# Side-chain changes in a nanobody designed against gluconokinase

The starting design is a 123-residue nanobody modelled against a largely helical surface of gluconokinase from Cyanophyceae.

Target sequence: MIIIVLGVAGSGKSTIAKALADANHCQYIDADDFHSDANKAKISEGKPLTDEDRRPWLETLHALIRHWLDTNQTTVLACSALKYRYRLALSDNDPAVKFVYLKGSYALIAKRLRERQAHFAKVDLLKSQFETLEEPTPDEAIQIDIDIETDVDSIVRDINAAI

Starting binder sequence: EVQLLESGGGEVQPGGSLRLSCAASGFTVSTDIMSWYRQAPGKQREWVSTITEDGTTLYAESVKGRFTISRDNAKNTLYLQMSSLRAEDTAVYYCAKITYLRDGDRRTTRTYWGQGTLVTVKP

This is the structural model for those sequences.
């Protein structure tokens, strides 16, 4: 089984994905680690990635997801996966790939970013991510409302009850 | 035919270092996704590290900062440099080649495995 934890920057994807992987005694993977050096350079310069920039990244992730399924490596992947097309590229409609959506209001996530002393430019990036977000439906993803549930252990229990 | 031959395993003291090698034949390591896996006695095989086609390197959380994956295209060989070794690193280490296949409209992978090389970190 592959579990993909998605949401905008500052939603807690990595924290929840790590905790979920620990609770299930399986591997944790951060999808951003798979970006090419060229993509990492664009990200460090504050430049947005295009769909063509993302295509090789999504293909590499899909190949590894298929490999982990074929070798019975249960995996929790933290990935933005903000567009339906990206989610489809990762899952190929395989029911063994589960999505978990960390749903949070702009206000909550912007507050979290400011509390980390994030620069104003990170708030602008957050706006861009909300504009990009094609919110998954409850049929597509397990819904976790982080405006309501803030306790990591409670969130992990809810995810495990639903997968 | 694809073949992967691991070597460089052995016994080492805690804090020690080893370099594993995976000699490849039947394909070019520089054009493929290559990985290291390990399997401790009585445990499932777990992912350790990957090098992608474009040379991007990735590590399991448990080995970040201690292990380095690399390849030598002239020798057609994948490497895993291991340092600061711990008792929990004791395992059989496997080299893997991941091939992306297209079968009609389906996208799938095939994994080729080596026979493994044993690494033992003394308690």
């Amino acid at each position: 089984m592959i579990i993909i934890v998605l949401g905008v920057a500052g939603s807690g994807k990595s924290t929840i994905a790590k905790a979920l992987a620990d609770a299930n005694h399986c591997q944790y993977i951060d999808a951003d680690d798979f970006h090419s050096d060229a993509n990492k350079a664009k990200i460090s310069e504050g430049k947005p990635l295009t769909d063509e920039d993302r295509r090789p990244w999504l293909e590499t992730l899909h190949a590894l997801i298929r490999h982990w399924l074929d070798t019975n490596q249960t995996t929790v992947l933290a990935c933005s996966a903000l567009k339906y097309r990206y989610r489809l590229a990762l899952s190929d409609n395989d029911p063994a790939v589960k999505f978990v959506y960390l749903k949070g209001s702009y206000a909550l996530i912007a507050k979290r970013l400011r509390e980390r002393q994030a620069h104003f430019a990170k708030v602008d990036l957050l706006k861009s991510q909300f504009e990009t977000l094609e919110e998954p439906t409850p049929d597509e993803a397990i819904q976790i409302d982080i405006d309501i549930e803030t306790d990591v252990d409670s969130i992990v229990r809810d995810i495990n009850a639903a997968i | 035919e694809v073949q992967l031959l691991e070597s460089g395993g052995g016994e080492v003291q805690p804090g020690g270092s080893l370099r594993l090698s995976c000699a490849a034949s039947g394909f070019t390591v520089s054009t493929d996704i290559m990985s290291w896996y390990r399997q401790a006695p009585g445990k499932q095989r777990e992912w350790v590290s990957t090098i992608t086609e474009d040379g991007t390197t990735l590590y399991a959380e448990s080995v970040k900062g201690r292990f380095t994956i690399s390849r030598d295209n002239a020798k057609n060989t994948l490497y895993l440099q291991m340092s600061s070794l711990r008792a929990e690193d004791t395992a059989v280490y496997y080299c893997a080649k991941i091939t992306y296949l297209r079968d009609g409209d389906r996208r799938t992978t095939r994994t080729y495995w080596g026979q493994g090389t044993l690494v033992t970190v003394k308690p």

The binder's CDR3 loop lies along a target helix: Tyr100 and Arg107 meet target His62, Ile98 and Thr111 meet target His67, and Thr109 hydrogen-bonds to target Asp70. Binder framework residues Tyr37 and Trp113 also touch target His67. At a second patch, binder Leu58 rests against target Asp33 and Phe34, while binder Lys64 forms a salt bridge with that aspartate.

Every structure and outcome here is computed, with no laboratory measurement behind it. Numbering runs sequentially along each chain, without an antibody scheme. Each variant is built on and compared with the best design so far, called the template.

## T99E + R107Y

Predicted binding strength for T99E + R107Y is far lower than for the template. Binder Thr99 has no stable target contact, whereas Arg107 lies against target His62. The variant cannot be placed reliably on the target, so contacts cannot show which change matters. Neither is kept.

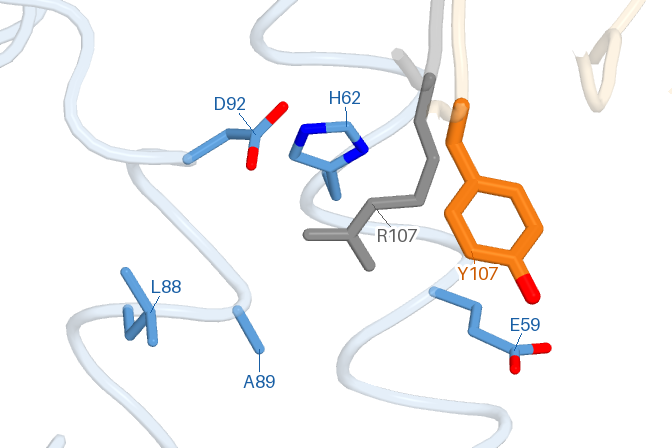
R107Y is overlaid on the earlier pose near target His62 and Asp92, with the old side chain gray, the new one orange and target residues blue. Each close-up shows one of several predicted models, with close polar atoms joined by dashes; a bond that most other predictions lack is treated as absent in the text.

## R107Y

The modelled affinity conferred by R107Y alone trails the template's by a wide margin, again with no reliable placement. This swap is therefore damaging by itself. Perhaps a rigid aromatic ring suits the surface around target His62 less well than a flexible, charged arginine. The starting design remains the template.

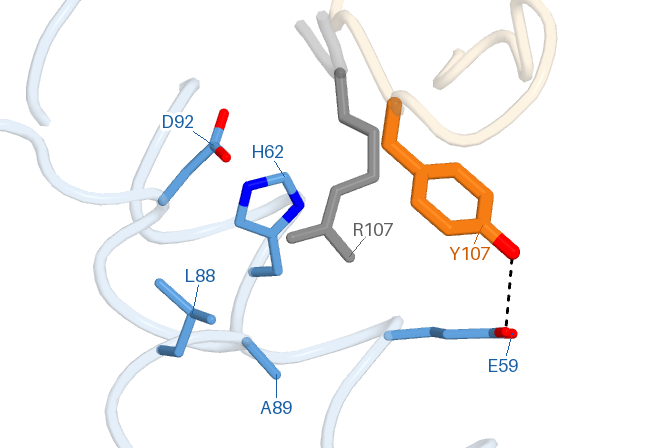
R107Y is shown with target Glu59, His62, Leu88, Ala89 and Asp92.

## I98F + Y100L

The predicted interface for I98F + Y100L is far better than the template's. In CDR3, Ile98 touches only target His67, but the larger Phe98 spreads across target Ala63, Arg66 and His67. Binder Leu100 gives up the tyrosine's hydrogen bond to target His62 and only grazes Ala63. Elsewhere, binder Ile33 gains contact with target Leu64, and binder Tyr37 with target Thr71.

Broader coverage of the helix by phenylalanine is a plausible explanation, though the two changes are not separated. This variant becomes the template.

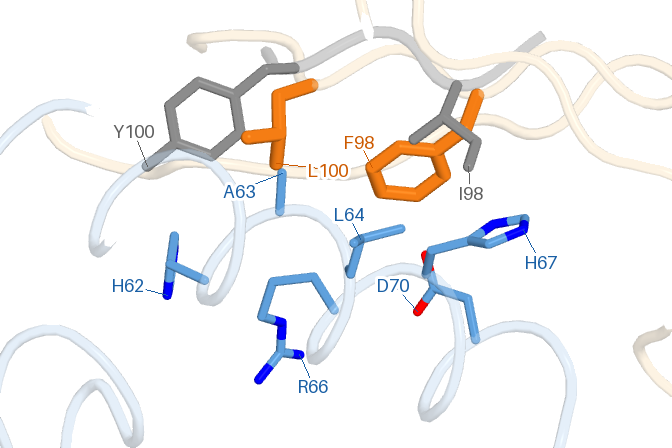
I98F + Y100L is shown with target His62, Ala63, Arg66 and His67.

## L100Y + R110K

L100Y + R110K is predicted to reduce affinity. The restored binder Tyr100 contacts target Glu59 and hydrogen-bonds to target His62, while neither arginine nor lysine at binder position 110 holds a contact. The binder also sits differently on the target, and the local gains do not explain the decline. Both changes are dropped.

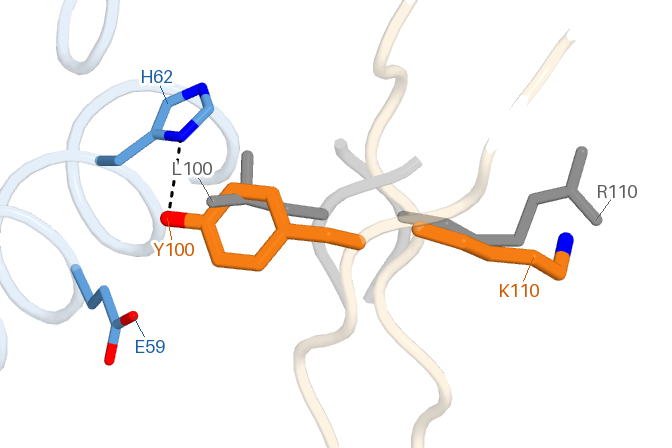
L100Y + R110K appears beside target Glu59 and His62, with the old binder overlaid on the new pose.

## T52Q + L100K

T52Q + L100K is strongly unfavorable for predicted binding. In the template, CDR2 Thr52 just brushes target Thr60, as binder Leu100 does target Ala63. The variant has no dependable pose. A longer glutamine might crowd the interface, or lysine's charge might sit poorly beside a nonpolar alanine, but both ideas are guesses. The template stands.

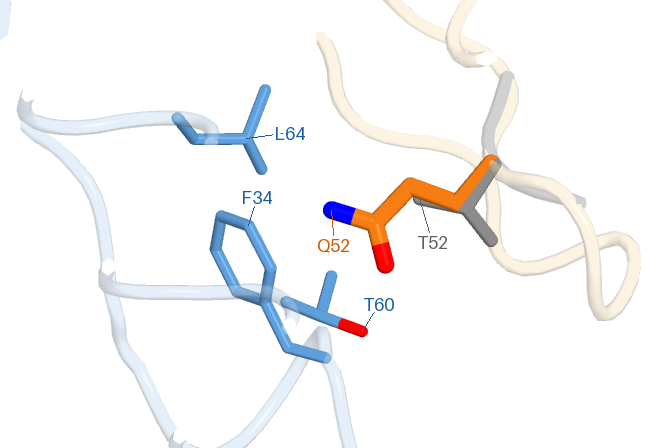
T52Q is overlaid on the earlier pose near target Phe34, Thr60 and Leu64.

## L100Y + T108K

With L100Y + T108K in place, the binder is expected to outperform the template. Its Tyr100 replaces leucine's glancing contact with packing against target His62 and Ala63 and a hydrogen bond to the histidine. Binder position 108 has no lasting contact before or after. Binder Arg106 also engages target His62, although binder Arg107 approaches the like charge of target Arg66 and binder Thr56 leaves target Phe34.

The same tyrosine fares worse when paired with R110K, so the accompanying change matters, possibly through the shape of the loop. Both changes are carried forward.

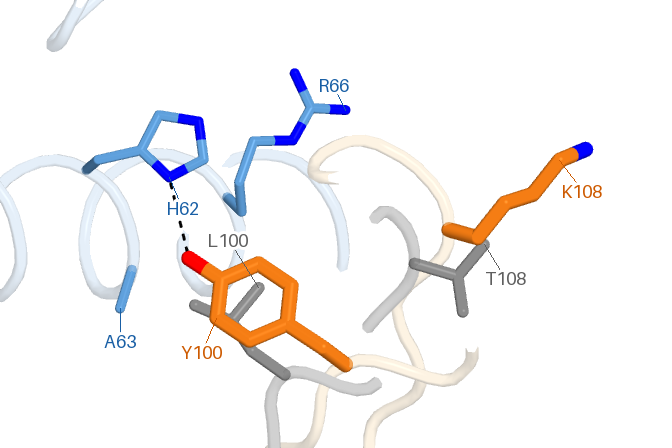
L100Y + T108K is shown with target His62, Ala63 and Arg66.

## L58A

Computed binding strength for L58A is higher than for the template. The small CDR2 alanine still touches target Phe34, and binder Trp47 and Thr50 now reach that ring too. Binder Tyr37 trades a hydrogen bond with target Thr71 for one with Trp68, while some contact with target His67 is lost.

Trimming a side chain can let its neighbors settle closer, which may be what happens around target Phe34. L58A joins the template.

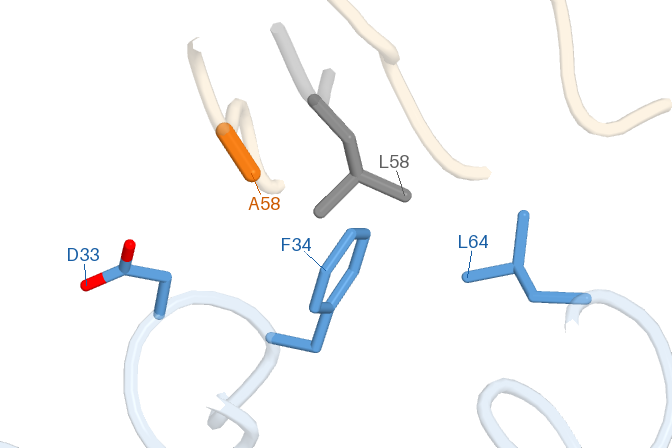
L58A is shown with target Asp33, Phe34 and Leu64.

## E53P + R107Y

The predicted affinity conferred by E53P + R107Y trails that of the template. Binder Arg107 by now has a backbone hydrogen bond with target Arg66 and rests against target Asp92. Tyrosine loses both and touches target His62, which binder Arg106 leaves for target Asn93 and Asp94.

Removing a positive charge beside an aspartate may be costly. Binder position 53 stays out of contact, but proline could still reshape CDR2. Neither change is retained.

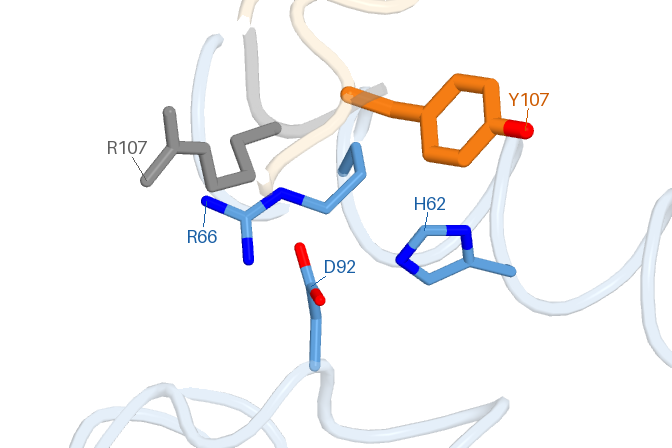
R107Y is shown with target His62, Arg66 and Asp92.

## T99E + T109Y

The modelled interface for T99E + T109Y is far worse than the template's. In CDR3, Thr109 lies against target Arg66 and His67 and hydrogen-bonds to target Asp70 through both backbone and side chain. Tyrosine keeps the Arg66 contact and bonds to target His62, but loses Asp70. Binder position 99 remains out of contact, so the lost bonds are the likelier cause. The pair is discarded.

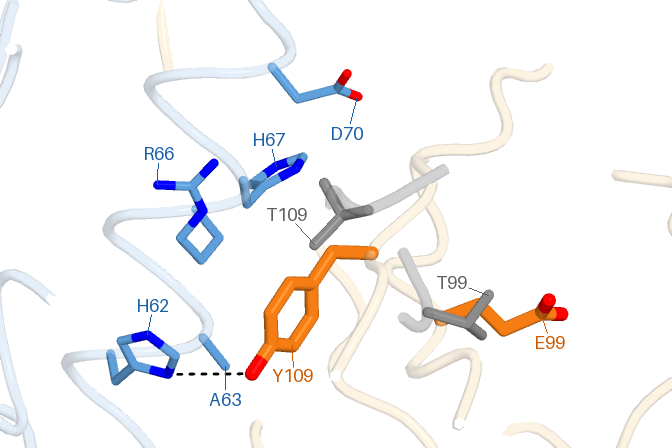
T99E + T109Y is shown with target His62, Arg66, His67 and Asp70.

## R107K + T109Y

R107K + T109Y is predicted to reduce affinity sharply. Binder Lys107 preserves the positive charge but not arginine's contacts with target Arg66 and Asp92. Binder Tyr109 covers target His62, Ala63 and Arg66, again without bonding to Asp70, and binder Tyr100 loses its packing on the helix. The two tyrosines may compete for the same surface. The template is unchanged.

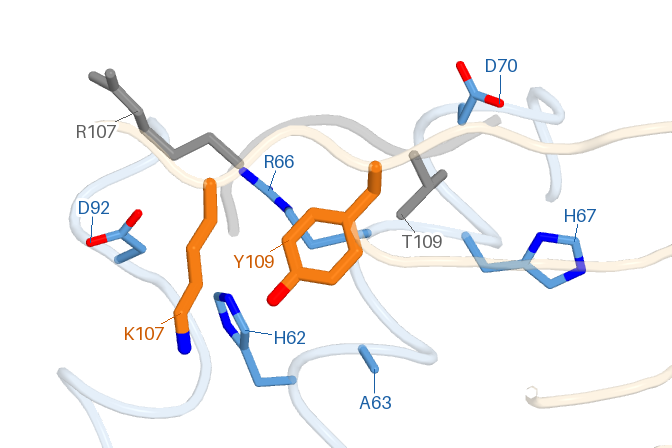
R107K + T109Y is shown with target His62, Arg66, Asp70 and Asp92.

## A58F + T109Y

A58F + T109Y is highly unfavorable for computed binding. Binder Phe58 reaches target Thr60 as well as Phe34, but the pose shifts and binder Trp47 and Thr50 lose that ring. Binder Tyr109 retains only target Arg66. With both patches disturbed, the loss cannot be assigned to one change, and neither is kept.

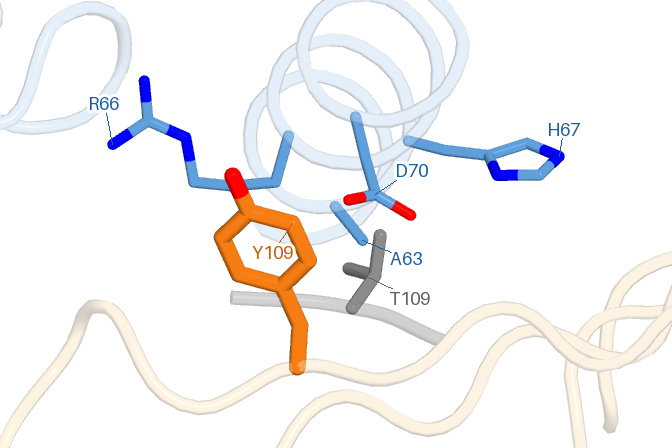
T109Y is shown with target Ala63, Arg66, His67 and Asp70.

## D103L + T109Y

With D103L + T109Y in place, the binder is expected to fall far short of the template. CDR3 position 103 holds no target contact as aspartate or leucine. Binder Tyr109 again exchanges the bonds to target Asp70 for one to His62, and binder Trp47 and Thr50 slip off target Phe34. A disturbance in CDR3 may thus spread to the other patch. The variant is set aside.

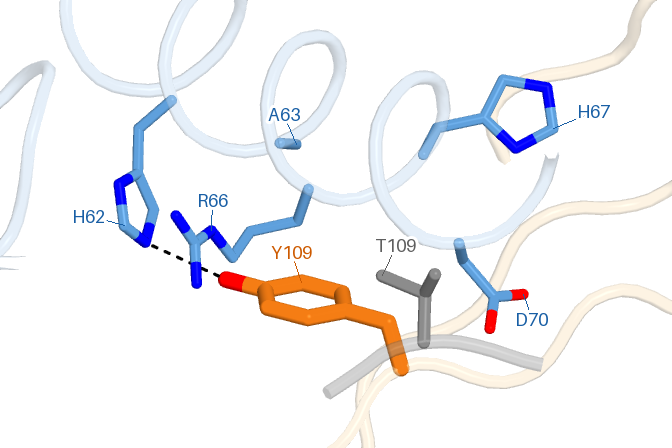
T109Y is shown beside target His62, Arg66 and Asp70.

## E53D + A58F

Predicted binding strength for E53D + A58F is much lower than for the template. Binder position 53 remains out of contact. Binder Phe58 adds target Asp33 and Thr60 to its contacts, yet binder Thr50 and Thr56 lose target Phe34, and binder Glu61 loses target Tyr28. The bulky ring may hold its neighbors away, consistent with the gain from L58A, though it is not tested alone. The template stays.

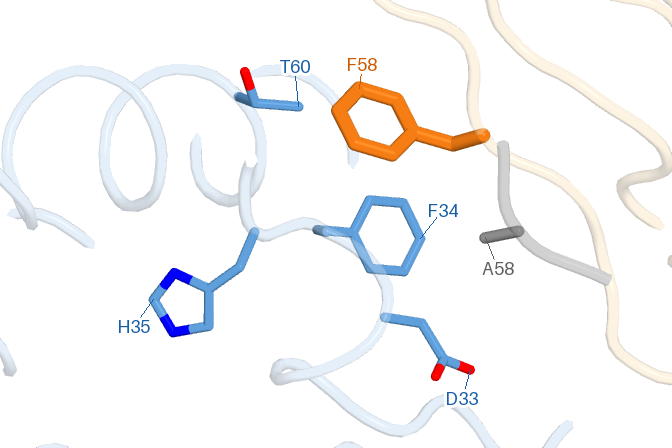
A58F is shown with target Asp33, Phe34, His35 and Thr60.

## F98L + Y100H

The computed affinity conferred by F98L + Y100H lags far behind the template's. Binder Leu98 keeps target Leu64 and His67 but loses Ala63, while binder His100 keeps target Ala63 but loses His62. Binder Thr109 also loses its backbone bond to target Asp70. The smaller side chains seem to cover the helix less fully, although their separate effects are unknown. Both are dropped.

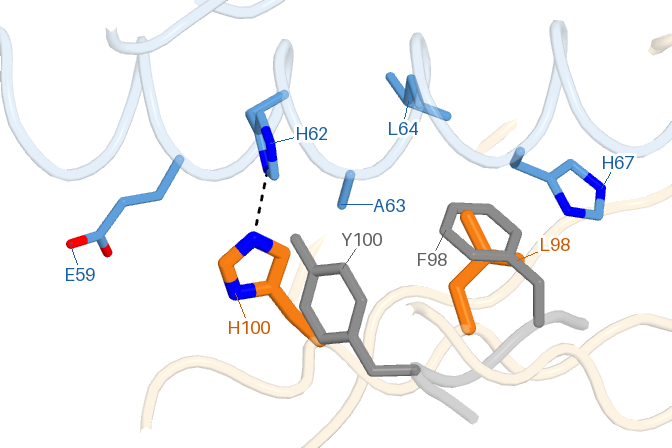
F98L + Y100H is shown with target His62, Ala63, Leu64 and His67.

## T109Y

The predicted interface for T109Y alone is far worse than the template's. Tyrosine bonds to target His62 at the expense of threonine's contacts with target His67 and Asp70, and binder Tyr100 and Arg106 each lose an interaction with target His62. Both side chains carry a hydroxyl, but tyrosine probably holds it too far out to serve the aspartate. This change could by itself account for the losses in the pairs containing it, and it is not kept.

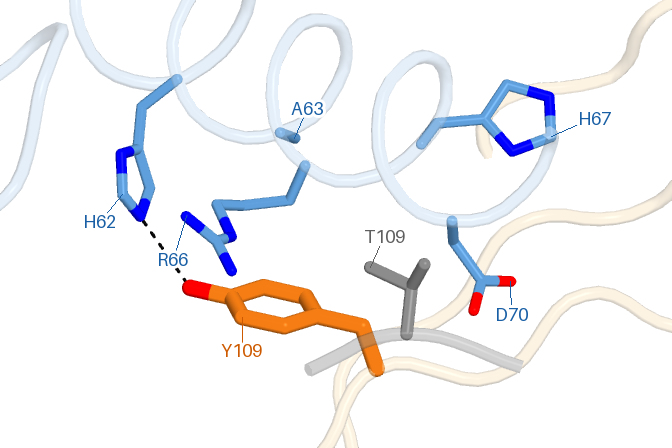
T109Y is shown with target His62, Ala63, Arg66, His67 and Asp70.

## The final design and what the target wants

The best design carries I98F + T108K + L58A, with binder Tyr100 restored, and its predicted binding is far better than that of the starting design.

Final binder sequence: EVQLLESGGGEVQPGGSLRLSCAASGFTVSTDIMSWYRQAPGKQREWVSTITEDGTTAYAESVKGRFTISRDNAKNTLYLQMSSLRAEDTAVYYCAKFTYLRDGDRRKTRTYWGQGTLVTVKP

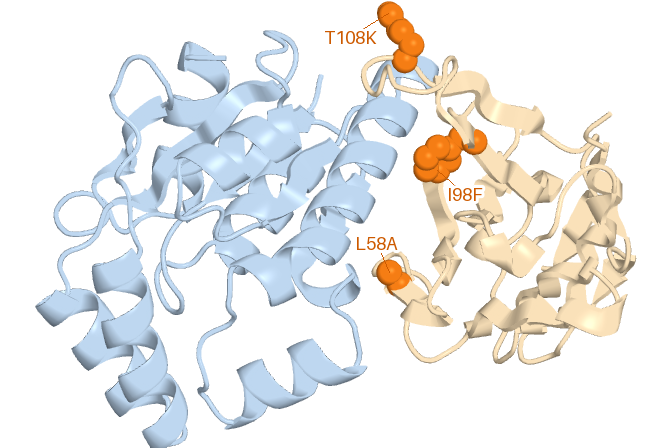
The final complex shows the target in pale blue, the binder in pale orange and the side chains that differ from the start as orange spheres.

Along the target helix from His62 to Asp70, the predictions favor aromatic side chains at binder positions 98 and 100, a short hydrogen-bonding threonine at 109 facing target Asp70, and arginine at 107 beside target Asp92. Binder Lys108 accompanies a gain but has no clear contact role.

At the second patch, they favor a small residue at binder position 58, with Trp47, Thr50 and Thr56 gathered around target Phe34. The binder framework adds polar contacts, from Tyr37 to target His67 and Trp68 and from Lys64 to target Asp33, though these positions are never varied.

The predictions argue against tyrosine at binder position 107 or 109 and, from paired changes, against a large ring at 58 or shrinking 98 and 100 together. On this surface, a larger side chain appears useful only when its neighbors can keep their own hold on the target.